Q: How does a nanobody grip a surface where greasy side chains lie beside a charged arginine and loops with polar backbone groups? The target is the DNA oxidative demethylase ALKBH2, from Protostomia.

Target sequence: MLKIFFQVAFGDDGLSYKFSGNCLPSKPWETCPIIFELKKCVESVVGCSFNFVLVNRYKDGSDHMGEHRDDEKELDTQAPIASLSFGAVREFAFRHMDSRGKNAKSNIPKQKIDLYPGSLLLMEYPTNKFWYHSLPARKNVFGVRVNLTFRKMIKL

Starting nanobody: QLQLQESGPGLVKPSETLSLTCTVSGGSIDSFFYFWGWIRQPPGKGLEWIGDIFLGELTFYNPSLENRVTISVDTSKNQFSLKLSSVTAADTAVYYCAREEAEGDDGTPSDVRGQGTLVTVSS

Folding the sequences together gives this model.
């Protein structure tokens, strides 16, 4: 059974996104000018620059993203990650690392937020260090969701 | 009331480009609120998603077709189009254009679809 979980990236030349052993190279900004304009708008709101965006398309509630942290070496940990959402509302979840798995050391409550179309979620240091994030599957969601995750990447 | 209507040639020769247009009436295609897409149904088979376009420029294509597919928007005509290059008999199908709602969470699937148009790839 093929899960269609579409991803594409745009960014400065030479940047890529690595996830689950896969490498997704960025396309030039000029191949999609509206994404570059959205980048400029997000930069104005957030107050910092970004050089990379990951675009995820979830066709319906069966498309999902498992718990993870963005731990690639190329990610500037001092810069925020800005997530701009469109389409269907989806629940986004955060689980503290100390409350995760068989060896959980504490009972820190899972945090959940609904990501509405047009919303901007800013994930700042140190959230990605201590919290796993996910987009859980939701059988009762039938609409398409598109998420633009703006990042500052460093070349190694 | 929003309506979508497919148009284009019903017969395309192998190796040529299949070209279809979807005309949208009763609403604007230039919107942050909707995704505009193409799906197809080959004879005796299920529906296959071809791709969609968001914000007039951001395209999402089925990986199995991605090197042959172009979806574009003409806002002045309130239309979006499909081009599928290098067609073979396997591309014979009923082609539908569709709108996917980009806002709200009412749980409704694609809320508007055209009637569909048969495209036959044949010499």
């Amino acid at each position: 059974m093929l899960k269609i979980f579409f991803q594409v990236a745009f960014g400065d030349d030479g940047l890529s996104y690595k996830f689950s052993g896969n490498c997704l190279p960025s396309k030039p900004w000029e191949t999609c000018p509206i994404i570059f304009e959205l980048k400029k708008c997000v930069e104005s709101v957030v107050g910092c620059s970004f050089n990379f965006v990951l675009v995820n398309r979830y066709k319906d509630g069966s498309d999902h993203m498992g718990e993870h942290r963005d731990d690639e070496k190329e990610l500037d940990t001092q810069a925020p990650i800005a997530s701009l959402s469109f389409g269907a509302v989806r629940e986004f979840a955060f689980r503290h690392m100390d409350s995760r798995g068989k060896n959980a050391k504490s009972n820190i409550p899972k945090q959940k937020i609904d990501l509405y179309p047009g919303s901007l979620l800013l994930m700042e240091y140190p959230t990605n260090k201590f919290w796993y994030h996910s987009l859980p599957a939701r059988k009762n969601v039938f609409g398409v969701r598109v998420n633009l995750t703006f990042r500052k990447m460093i070349k190694l | 009331q929003l309506q979508l209507q497919e148009s284009g040639p019903g017969l395309v020769k192998p190796s040529e480009t299949l070209s279809l247009t979807c005309t949208v009436s009763g609403g604007s295609i230039d919107s942050f609120f909707y995704f505009w897409g193409w799906i197809r149904q080959p004879p005796g088979k299920g529906l296959e998603w071809i791709g969609d376009i968001f914000l007039g420029e951001l395209t999402f294509y089925n990986p199995s077709l991605e090197n042959r597919v172009t979806i574009s928007v003409d806002t002045s005509k309130n239309q979006f189009s499909l081009k599928l290059s290098s067609v073979t008999a396997a591309d014979t199908a009923v082609y539908y254009c569709a709108r996917e709602e980009a806002e709200g969470d009412d749980g409704t699937p694609s809320d508007v679809r055209g009637q569909g148009t048969l495209v036959t790839v044949s010499s």

A: It has to cover the nonpolar parts while finding partners for any polar groups it buries. All structures and binding outcomes here are predictions from modelled complexes, not measurements. Numbering runs sequentially along each chain, without an antibody scheme. Each mutant is compared with the baseline, the best design so far.

Q: What does F35Y/G104F, in the binder's CDR1 and CDR3 loops, do?

A: It is predicted to weaken binding greatly. Binder F35 rests against target G87, V144 and V146, while binder G104 has no lasting contact. A hydroxyl may be hard to bury beside those valines, but the mutant has no reliable placement, and the pair doesn't separate the two swaps.

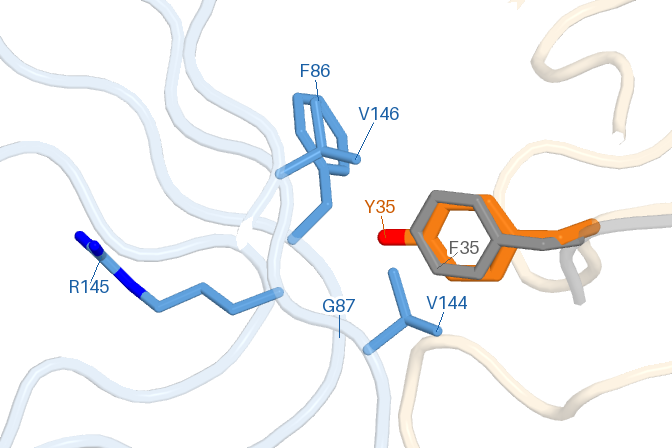
F35Y near target F86, G87 and V144 to V146, with the old side chain gray, the new orange and target residues blue. Only one of the repeated predictions is pictured each time, with dashes for its possible hydrogen bonds; the discussion ignores those that don't recur across predictions.

Q: And F54D, in CDR2?

A: The calculation strongly disfavors it. Binder F54 lies against target F86, and with aspartate no dependable pose emerges. A short, charged side chain is probably a poor substitute for contact between two rings.

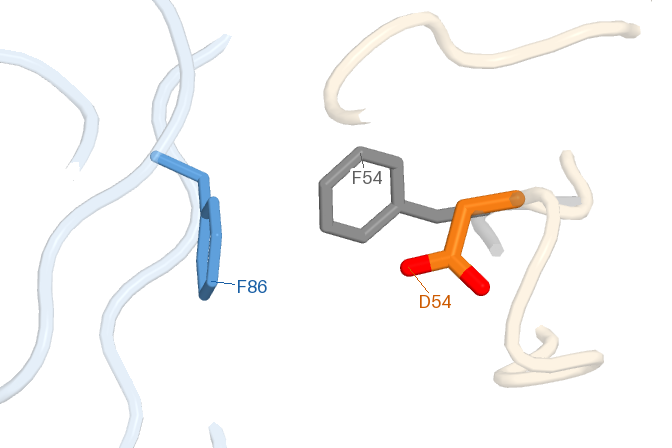
F54D beside target F86, with the mutant laid onto the earlier pose.

Q: What about F54I/E57V?

A: This is expected to be a much weaker binder. It removes the ring next to target F86 and also binder E57, which touches target P33 and I34 and hydrogen-bonds to the I34 backbone. The new pose is uncertain, so either loss could be responsible.

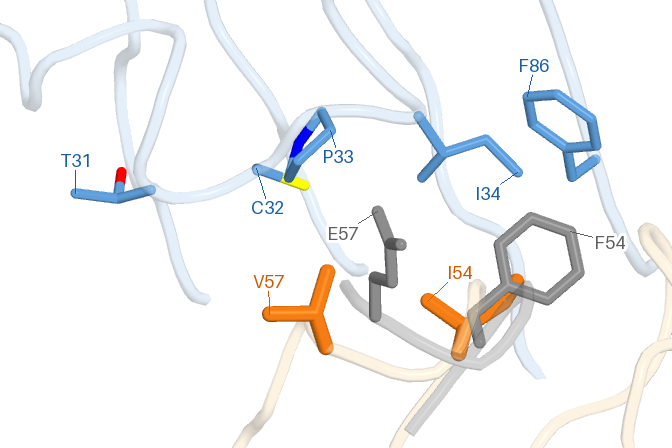
F54I and E57V with target T31 to I34 and F86.

Q: How does F54Y/F60V fare?

A: Predicted binding is far weaker, with no clear docking position. Tyrosine keeps a ring at binder position 54, but valine probably cannot span target V55, R57 and V146 as binder F60 does. The added hydroxyl may also carry a cost.

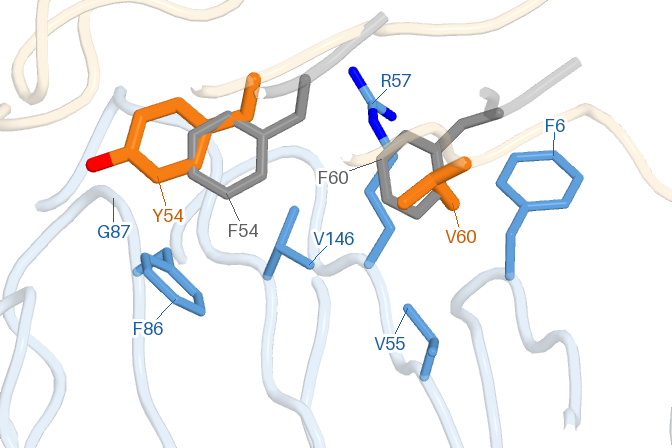
F54Y and F60V among target F6, V55, R57, F86, G87 and V146.

Q: What happens with L58I/Y61N/A102S?

A: It is disfavored by the calculation. Binder L58 nestles among target F10, C32 and I35. Binder Y61 only grazes target F6, as binder A102 does target G87 and A88. Isoleucine's branching may fit the nonpolar patch less well, but three swaps and an unresolved pose leave the cause open.

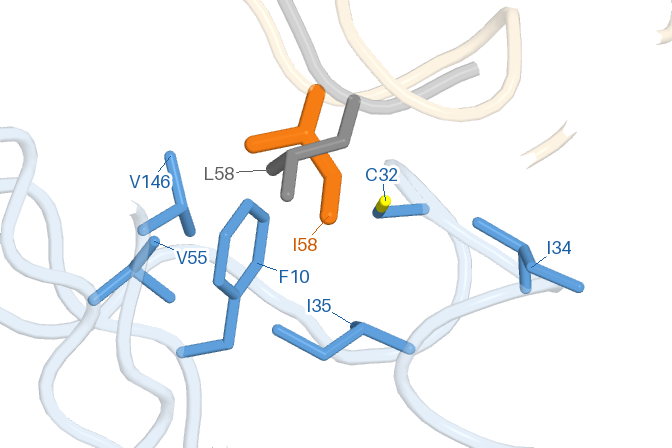
L58I with target F10, C32, I34, I35, V55 and V146.

Q: And E100Q/D106G/G107N, all in CDR3?

A: This mutant is predicted to strengthen binding and becomes the baseline. Binder Q100 keeps the contact with target V144, and binder N107 brushes target N140 to F142, much as glycine does. Binder D106 has no steady partner, whereas G106 makes a backbone hydrogen bond with target F142. That bond or the removal of two negative charges may help, though no swap is isolated.

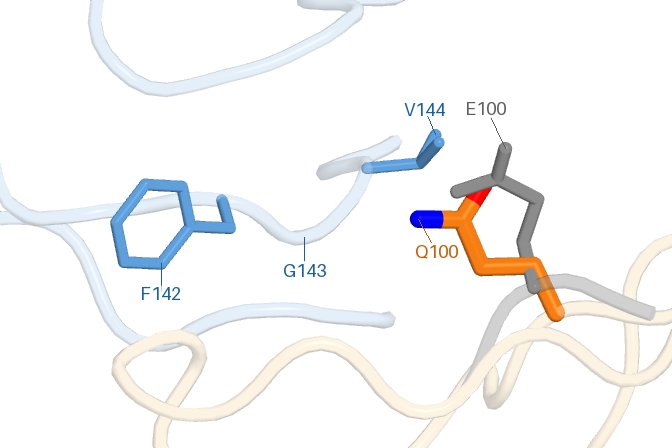
E100Q beside target F142, G143 and V144.

Q: What does L58W do?

A: It is expected to make a far weaker binder, with no trustworthy pose. Tryptophan is probably too bulky for the space leucine fills among target F10, C32 and I35.

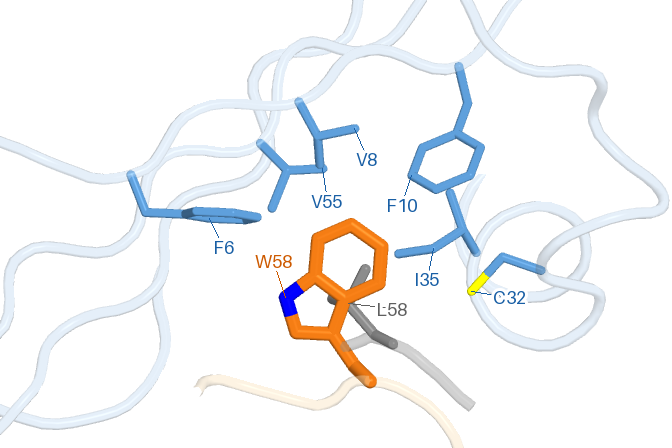
L58W among target F6, V8, F10, C32, I35 and V55.

Q: How about L58T/F60I?

A: The calculation heavily disfavors it. Binder T58 loses leucine's contacts, and binder I60 meets target F6 instead of V55, R57 and V146. The pose shifts, bringing binder F33 onto target F86 while CDR3 loses backbone bonds to target G87 and F142. The original pair may therefore help position the whole nanobody.

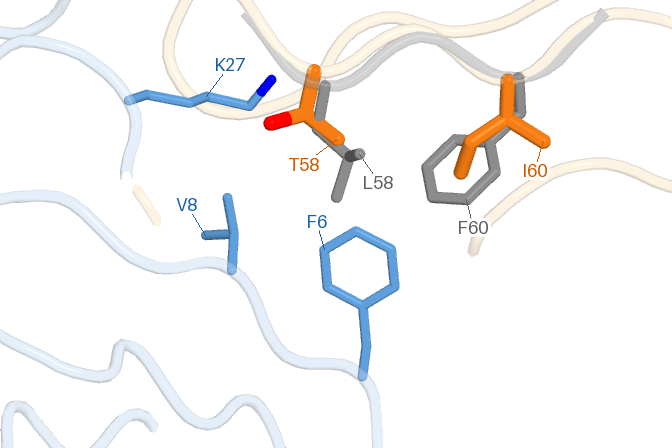
L58T and F60I near target F6, V8 and K27, with the old binder laid onto the new pose.

Q: What comes of E103S/G106S?

A: Predicted binding is about the same, so the baseline stays. Binder position 103 loses its contact with target P117, and position 106 its bond to target F142. Either these matter little, or something, perhaps shedding a charge, offsets them.

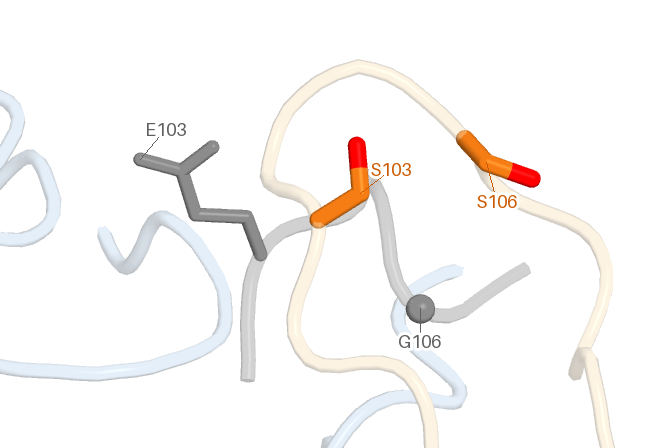
E103S and G106S, with the old binder laid onto the new pose and no target residue near enough to draw.

Q: And I29Q/E103F?

A: The calculation favors it, and both swaps carry forward. Binder position 29 has no stable contact before or after. Where binder E103 meets only target P117, F103 reaches F86, P117 and G118. Binder F35 gains contact with target F86 and G87, although binder G106 loses its bond. Wider nonpolar coverage by the new ring is a plausible cause, but I29Q may contribute.

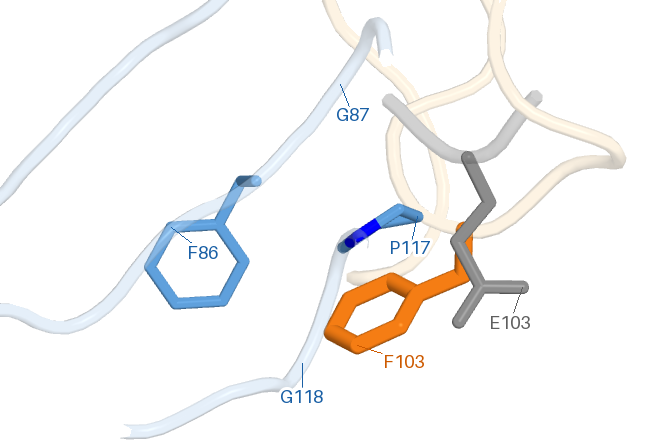
E103F with target F86, G87, P117 and G118.

Q: What does Y61F change?

A: Expected binding is essentially unchanged, and the swap is not kept. Either ring merely skims target F6, which suggests the hydroxyl does little here.

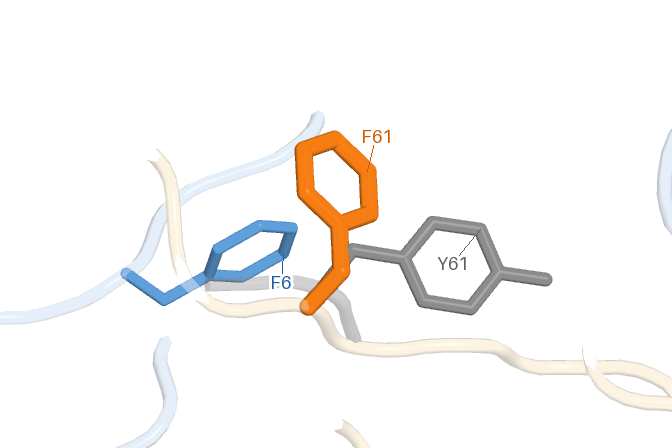
Y61F beside target F6.

Q: What about F60Q?

A: It is predicted to weaken binding sharply. In this baseline, binder F60 spans target F6, V55, R57 and V146. Glutamine lies against target R57 and K59 in a different pose. A polar amide apparently cannot hold the nonpolar cluster as the ring does.

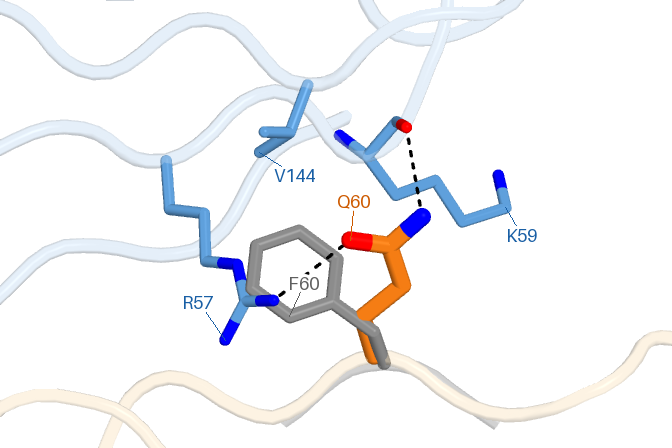
F60Q near target R57, K59 and V144, with the old binder laid onto the new pose.

Q: How does G104L fare?

A: It is expected to be a stronger binder and becomes the baseline. Binder G104 just grazes target P117, and leucine lightly touches target G87 as well. Such faint contacts don't explain the gain, though replacing glycine might make the loop less floppy.

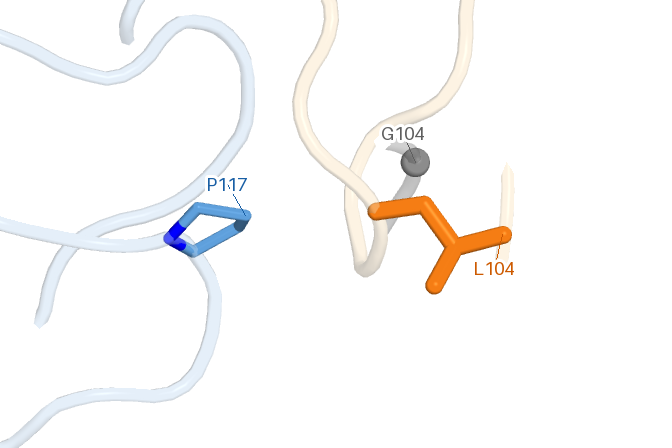
G104L beside target P117.

Q: And D111F?

A: This swap is predicted to strengthen binding and is kept. Neither side chain has a steady hold on the target. Elsewhere, binder F103 gains contact with target P117 and G118, and binder L104 forms a backbone bond with target G87, while binder Q100 loses touch with target G143. The effect seems indirect, perhaps through the shape of CDR3.

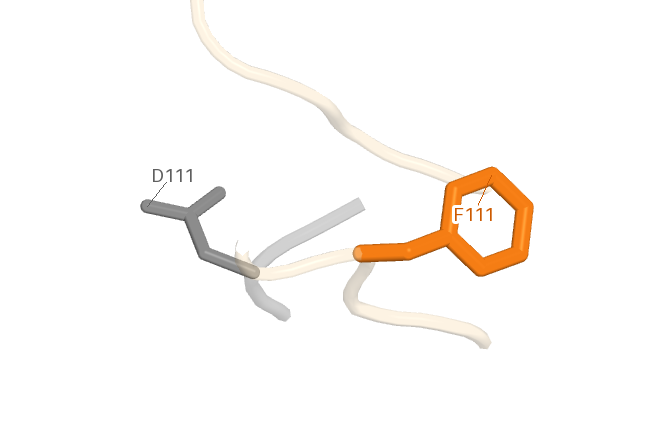
D111F, with no target residue close enough to draw.

Q: What does F35Y do by itself?

A: It is strongly disfavored by the calculation. Binder Y35 keeps contact with target G87, V144 and V146 and adds a hydrogen bond to the G87 backbone. However, it loses target F86, and binder N107 loses a backbone bond with target G143. Making room for the hydroxyl seems to cost more than its bond repays.

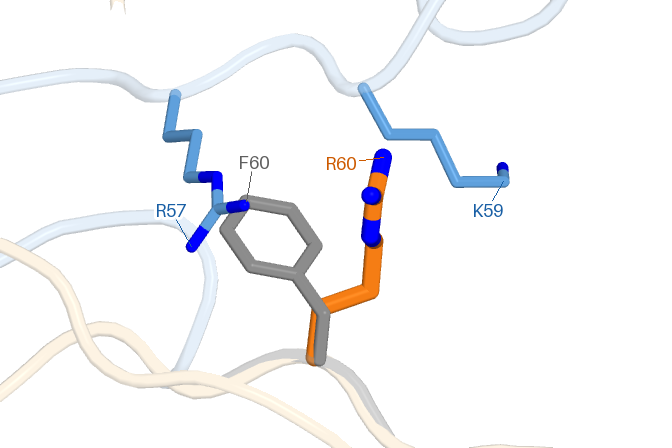
F60R near target R57 and K59, with the old binder laid onto the new pose.

Q: And what of L55V/F60R, made on that same baseline just before F35Y?

A: Much weaker binding is predicted, and the nanobody docks differently. Binder position 55 moves from target I34 to F10 and C32. Binder R60 leaves the nonpolar cluster for target R57 and K59, putting like charges close together. Repulsion and the lost ring are likely causes, although L55V may share the blame.

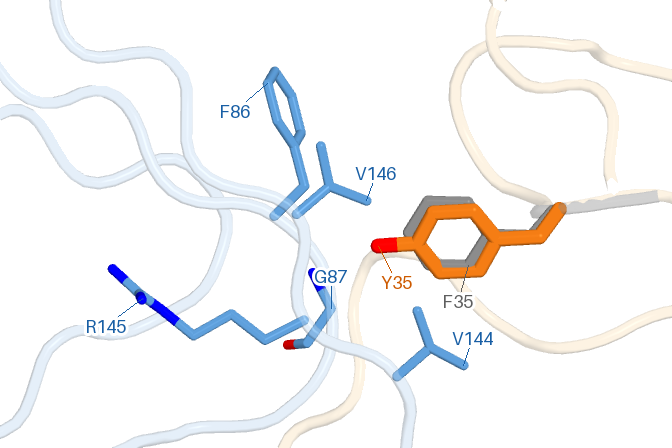
F35Y with target F86, G87 and V144 to V146.

Q: What happens with A102Y?

A: The mutant is expected to be a much weaker binder. Binder A102 makes a backbone hydrogen bond with target G87, whereas tyrosine lies against target F86, G87 and P117. Binder F103 then loses target F86 and G118, and binder L104 loses its bond to target G87. The large ring appears to crowd out its neighbors.

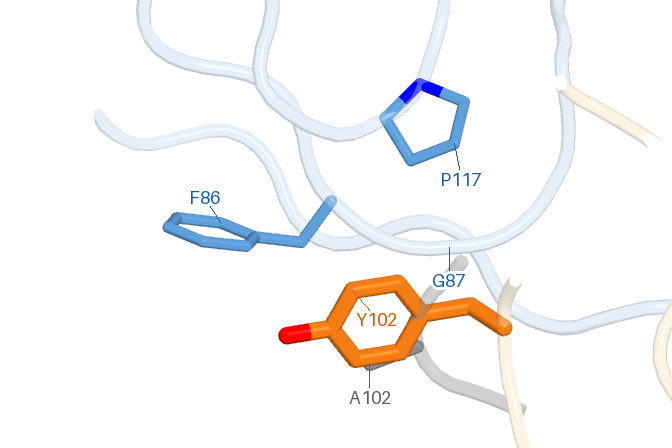
A102Y with target F86, G87 and P117.

Q: Which design comes out best overall?

A: The one carrying I29Q/E100Q/E103F/G104L/D106G/G107N/D111F. It is expected to be a far stronger binder than the start, and its interface is modelled with confidence.

Final sequence: QLQLQESGPGLVKPSETLSLTCTVSGGSQDSFFYFWGWIRQPPGKGLEWIGDIFLGELTFYNPSLENRVTISVDTSKNQFSLKLSSVTAADTAVYYCARQEAFLDGNTPSFVRGQGTLVTVSS

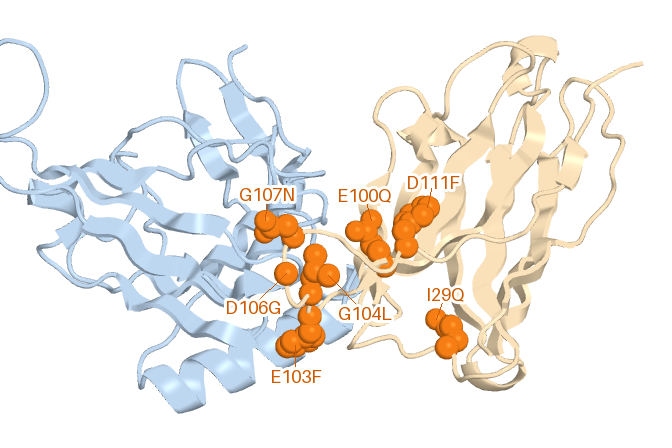
The whole final complex, with the target pale blue, the binder pale orange and side chains that differ from the start as orange spheres.

Q: So what does this target want from a binder?

A: The predictions favor a closely fitted nonpolar core. Binder F35, F54 and F103 gather around target F86, binder L58 fills the patch at target F10, C32 and I35, and binder F60 covers target F6, V55, R57 and V146. Binder W49 and a salt bridge from D52 also engage target R57, though neither is varied.

In CDR3, the favored design pairs backbone with backbone: binder A102 and L104 with target G87, and binder N107 with target F142 and G143. It also has fewer acidic residues there, with leucine at 104 and phenylalanine at 111.

The calculations argue against a hydroxyl at binder position 35, aspartate at 54, bulky rings at 58 or 102, and giving up phenylalanine at 60. They also suggest that a new contact is a poor bargain when it displaces neighboring ones.